The target is a bacterial L-2-amino-thiazoline-4-carboxylic acid hydrolase.

Target sequence: MVEEQVSGEKAVENVLIMAERLAFLHYAFAKTLEDALPKETAETLIRSAIEKYGQLAAESVMENLKQQGLKPTLKNFKYGKDLPSMGWKFVPMEMPADKPEGKISKITYCPMAEAWKKLGPDGVRLGKRYCQIDQEKYKAYGKGYKCFHDRNTMDGDDCCVIRVELNGQEEREK

Starting minibinder: SKKEIALKEFLKEEGVSESFLDNKQIRAVVDDQYDQWLIFFNLNPSNPKVIDFVVSVVLQQAIEMKKEGHFSDSSN

Here is the predicted structure of the unmutated complex.
Amino acid sequence: MVEEQVSGEKAVENVLIMAERLAFLHYAFAKTLEDALPKETAETLIRSAIEKYGQLAAESVMENLKQQGLKPTLKNFKYGKDLPSMGWKFVPMEMPADKPEGKISKITYCPMAEAWKKLGPDGVRLGKRYCQIDQEKYKAYGKGYKCFHDRNTMDGDDCCVIRVELNGQEEREK
Amino acid sequence: SKKEIALKEFLKEEGVSESFLDNKQIRAVVDDQYDQWLIFFNLNPSNPKVIDFVVSVVLQQAIEMKKEGHFSDSSN
């Protein structure tokens, strides 16, 4: 028998390893800043870093879409290769009837959140600061997008709920 | 389509009803993850071997998620 490729299970394991390492790297920087600086200065720098990180993520997505000849719409976001979701457990939810063009996802397993929980209360508190990336990423991706964390496991909820709404400022694909 | 045929064949082989995909949440997960595998691994879906591989991984995940209680039963 010829071994031709990596199994799907192994591919997911590698995604989970990288997600944990990303979570730990965020914690290491955030904790170092908090330990070295006055509280308000550290909080401002952490927020600024996540804002910049979200901007870079959105720019990468938009560049990948441009190379494919795709417009940066909410529907097309997935083609921009933001973050491989293999290993997270996402469950799509229905949008409210009055906002049919948005999206809501329930996340019942997030490997980054699990990594932060293993670090104890400081991991949970500082790790939650990373979640702001979703707001910053969608803000940078398109005018009028707003992202909300309606629920977060690091607040004690049983899952995360992320909702993206379009406030009518982005042009629709024709 | 080749994707739809592969989905039905995998479910049959696993002894899972075709109605499994009638649940809108399961369908959405399956469709989203199918695309994610193609996009992130740059796989060519004109190759039926690729379709069979991705379908097998994605449906195995969805079946496991169903067993673990991640989906709503209110989709009737």
């Amino acid at each position: 028998m010829v071994e031709e490729q990596v199994s799907g299970e192994k591919a997911v394991e590698n995604v989970l390893i990288m997600a944990e390492r990303l979570a730990f790297l965020h914690y290491a920087f955030a904790k170092t800043l908090e330990d070295a600086l006055p509280k308000e200065t550290a909080e401002t720098l952490i927020r600024s870093a996540i804002e910049k990180y979200g901007q870079l993520a959105a720019e990468s997505v938009m560049e990948n879409l441009k190379q494919q000849g795709l417009k940066p719409t909410l529907k097309n976001f997935k083609y921009g290769k933001d973050l491989p979701s293999m290993g997270w457990k996402f469950v799509p939810m229905e949008m409210p009837a009055d906002k049919p063009e948005g999206k809501i996802s329930k996340i019942t397993y997030c490997p980054m959140a699990e990594a932060w929980k293993k670090l104890g209360p400081d991991g949970v508190r500082l790790g939650k600061r990373y979640c702001q990336i979703d707001q910053e990423k969608y803000k940078a991706y398109g005018k009028g997008y707003k992202c909300f964390h309606d629920r977060n496991t690091m607040d004690g909820d049983d899952c995360c709920v992320i909702r993206v709404e379009l406030n009518g400022q982005e042009e629709r694909e024709k | 389509s080749k994707k739809e045929i592969a989905l039905k064949e995998f479910l049959k082989e696993e002894g899972v009803s075709e109605s499994f995909l009638d649940n809108k949440q399961i369908r959405a997960v399956v469709d989203d993850q199918y695309d994610q595998w193609l996009i992130f691994f740059n796989l060519n879906p004109s190759n039926p071997k690729v379709i069979d591989f991705v379908v097998s991984v994605v449906l195995q995940q969805a079946i496991e998620m169903k067993k673990e209680g991640h989906f709503s039963d209110s989709s009737n």

Every structure and binding outcome here comes from prediction, and none has been measured.

## F53V

Binder residue F53, in helix 4, rests against the target's G8. What happens if valine takes its place, F53V?

Predicted binding is weaker. V53 keeps no steady contact with the target. Glycine has no side chain to meet a partner halfway, so a large ring probably covers this spot better than a small residue can.

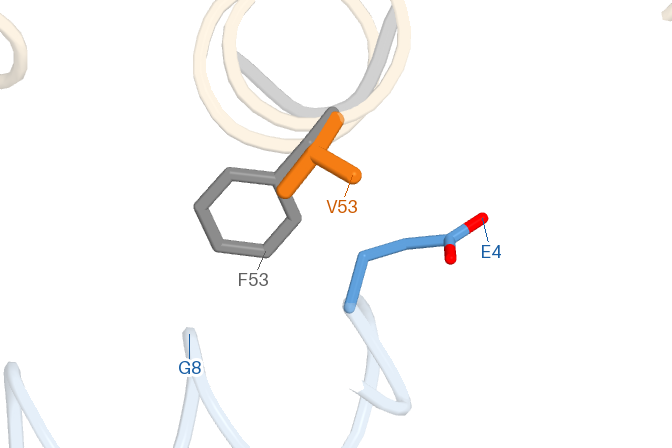
F53V near target E4 and G8, with the old side chain gray, the new one orange and target residues blue. Throughout, dashed lines are the polar contacts of just the one model drawn; the discussion ignores those that don't recur across predictions.

## A28I and D35W

In the binder's helix 3, A28 touches target P92 and D35 forms a salt bridge with target K78. How does a candidate with both A28I and D35W fare?

Computed binding goes down sharply, and the complex can no longer be modelled with confidence. Trading a charge pair for a bulky ring is a plausible cause, but this candidate cannot separate the two replacements.

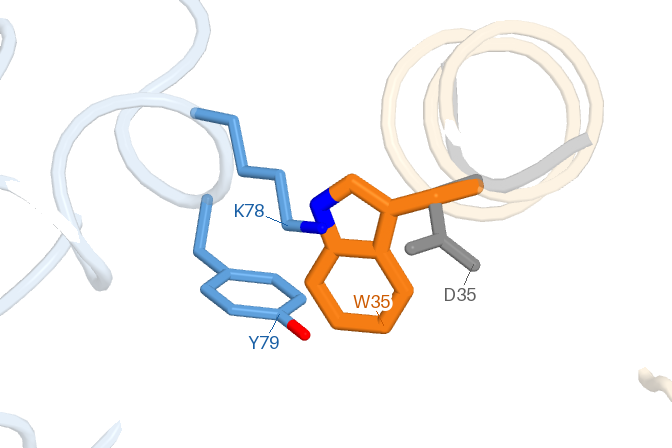
D35W with target K78 and Y79, the candidate laid onto the earlier design's pose.

## Q36N

The binder's Q36, also in helix 3, only grazes target K78, S85 and M86. Does shortening it by one carbon, Q36N, matter?

Predicted affinity is about the same, so the starting design stays. N36 forms a hydrogen bond to target S85 while binder Q33 loses its own, and the exchange seems to cancel out.

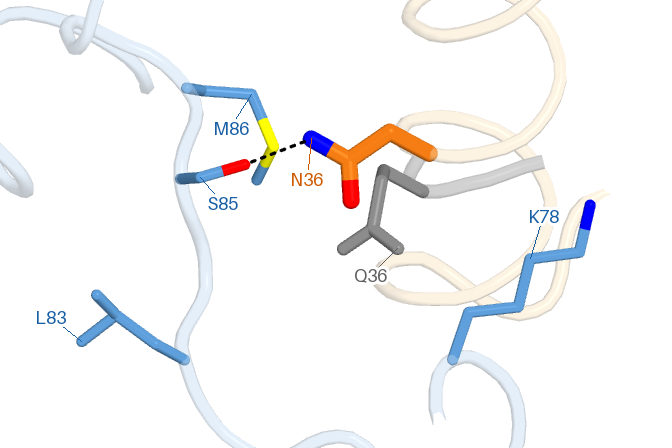
Q36N among target K78, L83, S85 and M86.

## F40R

Binder F40, in helix 3, lies against K81, L83, P84 and M86 of the target. What does arginine do here, in F40R?

It is predicted to be very harmful. R40 hydrogen-bonds to the backbone of target K81, D82 and L83, but no longer nestles against L83. The new bonds probably cannot repay the cost of putting a charge on a largely nonpolar patch.

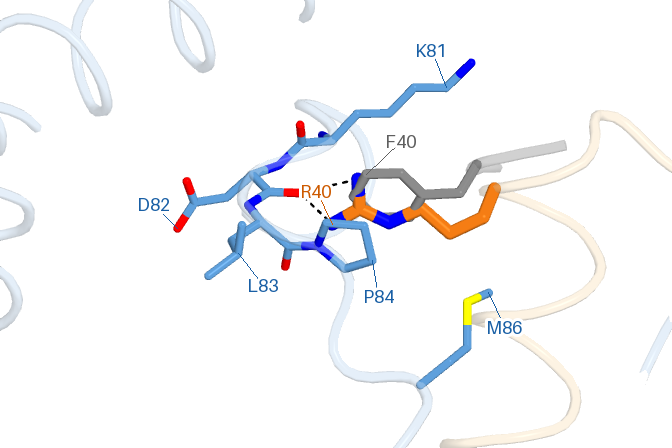
F40R with target K81, D82, L83, P84 and M86.

## A28I and H70D

Binder H70, in the loop after helix 4, touches target K89 and T108 and hydrogen-bonds to the latter. What if H70D is paired with A28I, beside target P92?

Predicted affinity rises, and this becomes the best design so far. I28 still meets P92, while D70 keeps a hydrogen bond to T108 and adds one from its own backbone to target K106.

Helix 3 of the binder also changes partners. Q25 now touches target P92 and bonds to its backbone, D32 takes over from D35 in the salt bridge to target K78, and I39 loses its backbone bond to target K81. An acid may suit the nearby lysines, but neither replacement can claim the gain alone.

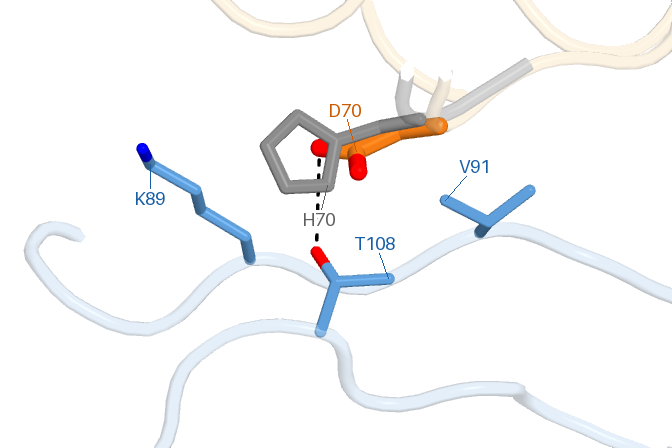
H70D near target K89, V91 and T108.

## S72D

Further along the binder's loop, S72 has no lasting contact with the target. Can S72D make a difference there?

Computed binding goes up, and the replacement is kept. D72 only brushes target K106, too little to explain the gain, though attraction between opposite charges may contribute at a distance.

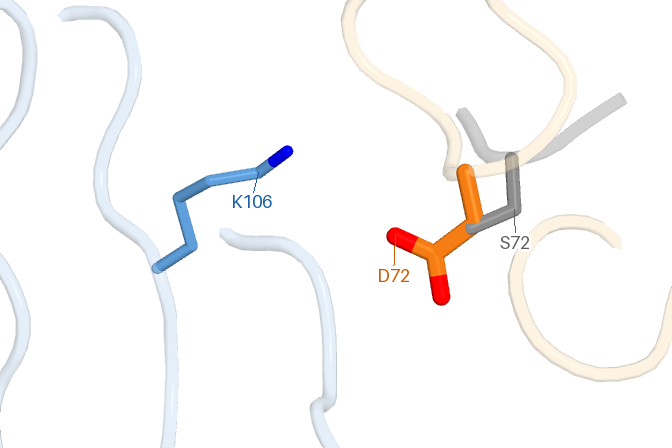
S72D beside target K106.

## Q36N in a new setting

In the best design so far, binder Q36 hydrogen-bonds to the backbone of target K78. What does Q36N do now?

Predicted binding is much weaker, with no reliable placement of the binder. Asparagine may be too short to make the bond that glutamine has acquired. A replacement that looks harmless in one design needs testing again once the contacts around it change.

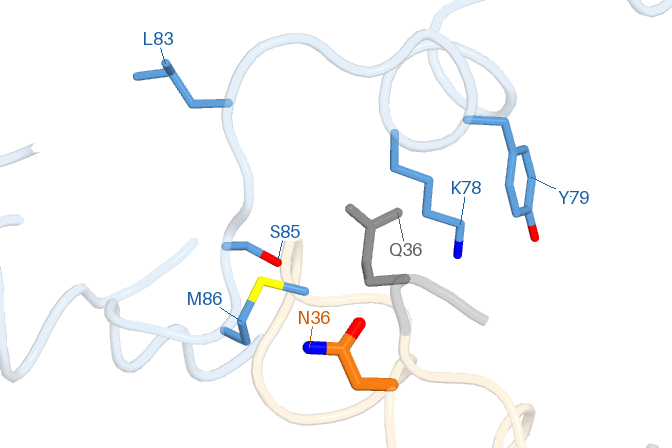
Q36N with target K78, Y79 and S85, the candidate laid onto the earlier design's pose.

## I28Y

The binder's I28 sits against target P92. What comes of an aromatic ring there, I28Y?

The replacement is predicted to be harmless, but with no gain it is not kept. Y28 also lies on P92, while binder D35 loses its contact with target Y79. The position seems to have room for bulk without rewarding it.

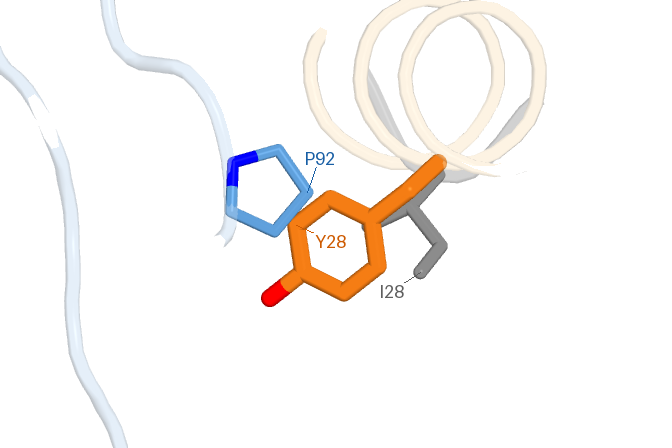
I28Y beside target P92.

## I28G

And what if I28G removes the side chain that meets target P92 altogether?

Computed binding hardly moves, and isoleucine stays. G28 has little contact with P92, and binder Q25 loses its hold on that proline. However, binder K24 and D72 form salt bridges with target E94 and K106 respectively, and binder V29 meets target V91. These gains may offset the losses.

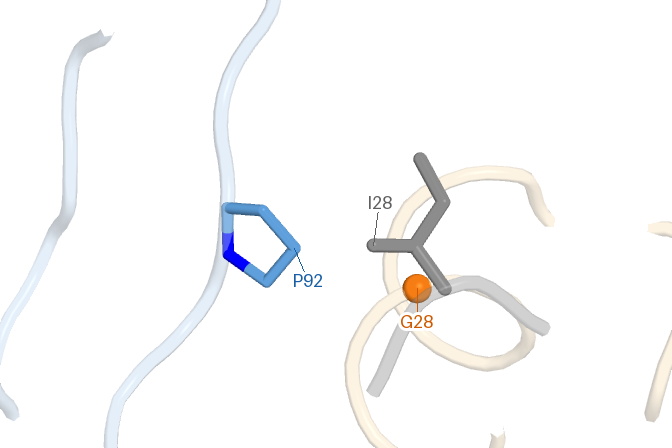
I28G beside target P92.

## Q25E

Binder Q25, in helix 3, touches target V91 and P92 and hydrogen-bonds to the P92 backbone. How does the similarly shaped glutamate of Q25E compare?

Predicted affinity falls. E25 retains only the V91 contact, while binder D35 trades target Y79 for a salt bridge with K78. A proline backbone can only accept a hydrogen bond, and charged glutamate has none to donate, which likely accounts for the drop.

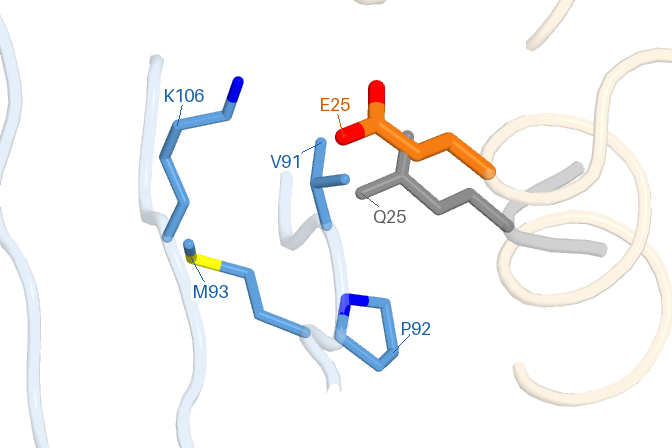
Q25E with target V91, P92, M93 and K106.

## F40L and F53Y

Binder F40 covers target K81, L83, P84 and M86, and binder F53 covers target G8. What follows from two conservative replacements, F40L and F53Y?

Together they are predicted to be harmful. Y53 touches target S7 and G8 and bonds to the backbone of V6 and G8. But L40 loses target L83, and binder F41 loses target A11. The lost nonpolar contact may outweigh the new bonds, though either replacement could be responsible.

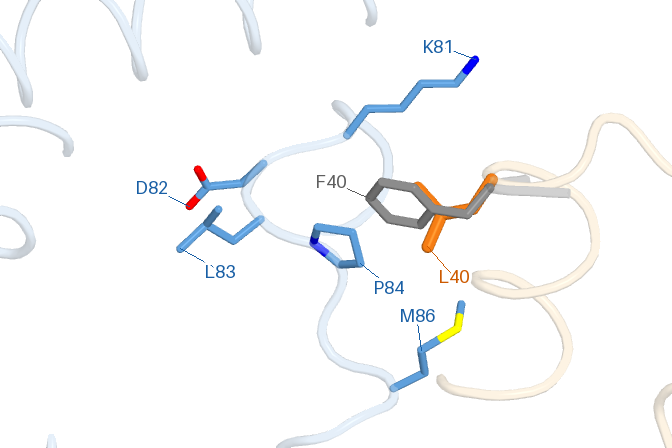
F40L with target K81, L83, P84 and M86.

## I28V

Does it matter if I28V trims one carbon from the binder residue on target P92?

Predicted binding is essentially unchanged, and I28 remains. V28 makes the same contact. With tyrosine, glycine and valine all tolerated, this position appears to contribute little, which hints that H70D matters more than A28I in their shared gain.

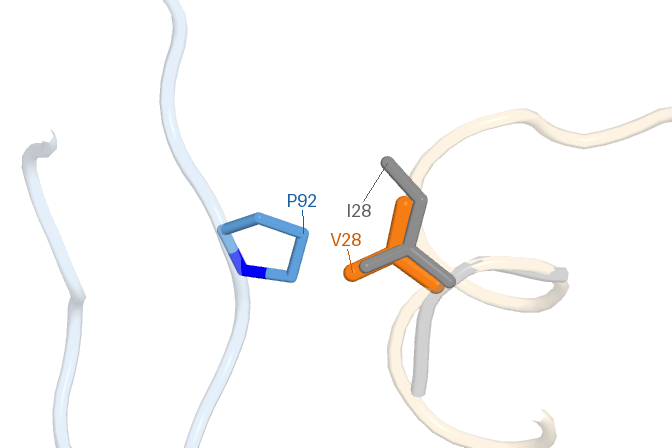
I28V beside target P92.

## D70Y

The binder's D70 touches target T108 and forms hydrogen bonds with it and with K106. What is the effect of D70Y?

Computed binding goes down steeply. Y70 leans on target K89 and T108 but makes neither bond. In the binder's helix 3, Q25 loses contact with target P92, and D35 leaves target Y79 to displace D32 at target K78. This loop position probably needs its hydrogen bonds more than extra bulk.

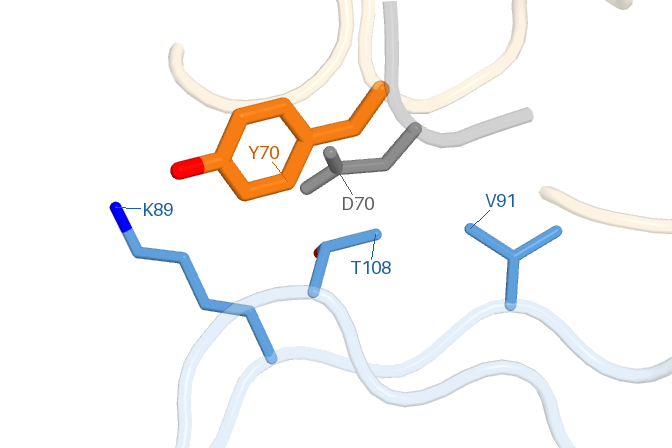
D70Y near target K89, V91 and T108.

## F40L and E68R

Binder E68, in helix 4, forms a salt bridge with target K89. What happens when E68R reverses its charge and F40L alters the ring on target K81, L83, P84 and M86?

Predicted affinity falls a long way. R68 bonds to the backbone of target T108, but the salt bridge is gone. L40 again misses L83, and binder Q33 loses its bond to target S85. Arginine near K89 is likely unfavorable, although the blame cannot be divided.

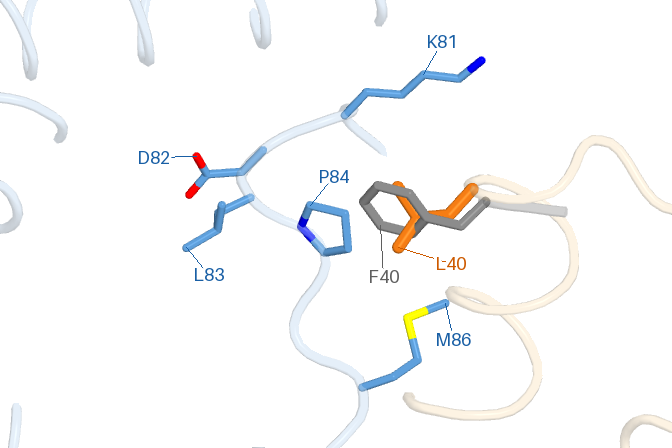
F40L with target K81, D82, L83, P84 and M86.

## Q61K

In helix 4, binder Q61 hydrogen-bonds to the backbone of target W88. How does lysine fare there, in Q61K?

Predicted binding is stronger, making this the best design so far. K61 bonds to the backbone of target S85, M86 and W88, although binder F40 loses contact with M86. Lysine's flexible chain probably lets its charged tip settle among backbone carbonyl oxygens, which favor a positive partner.

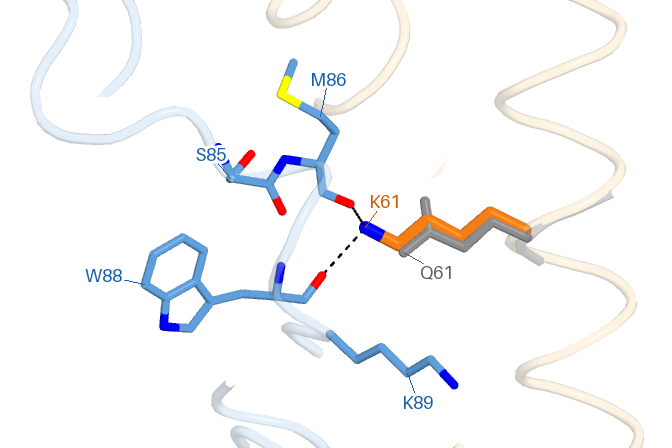
Q61K with target S85, M86, W88 and K89.

## D32K

Binder D32, in helix 3, holds the salt bridge to target K78. What does lysine do at this position, in D32K?

Computed binding goes far down, and the model finds no dependable arrangement of the pair. The likely reason is that an attraction to K78 has become a repulsion.

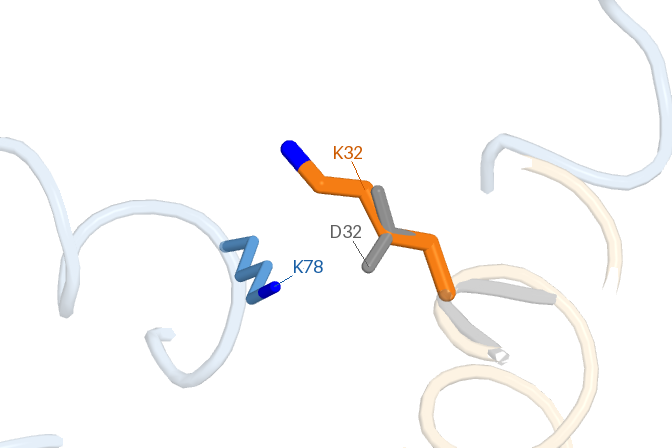
D32K with target K78, the candidate laid onto the earlier design's pose.

## F53A

Binder F53 still rests on target G8. What if F53A leaves just a methyl group?

The replacement is predicted to be severely harmful. A53 still touches G8, and binder Q36 even gains a bond to target S85, so the contacts alone do not explain the loss. As with valine, the smaller side chain may leave a gap at the interface or within the binder.

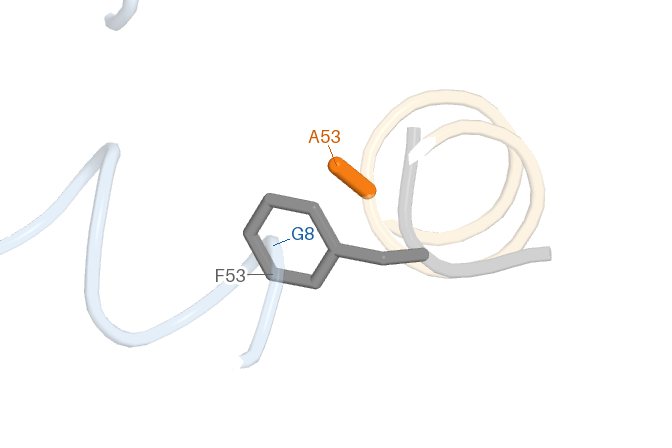
F53A near target G8, the old binder laid onto the new pose.

## Q36S and E64Y

Binder Q36 bonds to the backbone of target K78, and binder E64, in helix 4, forms a salt bridge with target K89. How do Q36S and E64Y fare together?

Predicted binding is far weaker, and the binder's position becomes uncertain. Serine probably cannot span the distance that glutamine does, and tyrosine cannot form a salt bridge. Either loss could be the cause.

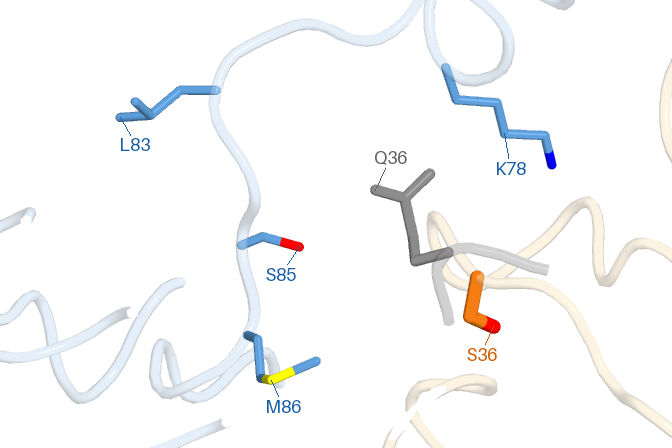
Q36S with target K78, L83, S85 and M86.

## What the predictions favor

The best design overall carries A28I, H70D, S72D and Q61K. Its predicted binding is much stronger than the starting design's, and its interface is modelled with confidence.

Final sequence: SKKEIALKEFLKEEGVSESFLDNKQIRIVVDDQYDQWLIFFNLNPSNPKVIDFVVSVVLQKAIEMKKEGDFDDSSN

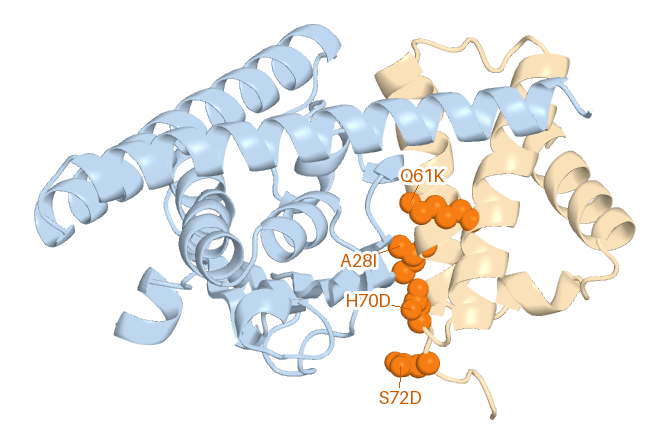
The final complex, with the target pale blue, the binder pale orange and side chains that differ from the start as orange spheres.

The predictions favor phenylalanine at binder position 40, against target K81, L83 and P84, and at 53, over target G8. Binder W37 and F41 extend this aromatic surface onto target A11 and M86, though neither is tested by replacement.

Around it, they favor acids near the target's lysines: binder D32 at K78, E64 and E68 at K89, and D70 and D72 near K106. The evidence for 64 and 68 comes only from paired replacements. The target's exposed backbone appears to want donors with enough reach, namely binder Q25 for P92, Q36 for K78, and K61 for S85, M86 and W88. Binder position 28 is permissive.

The changes to avoid, by these predictions, are a small residue at binder position 53, arginine at 40, a positive charge facing target K78, an acid at 25, tyrosine at 70, and a shorter side chain at 36 once it bonds to the target's backbone.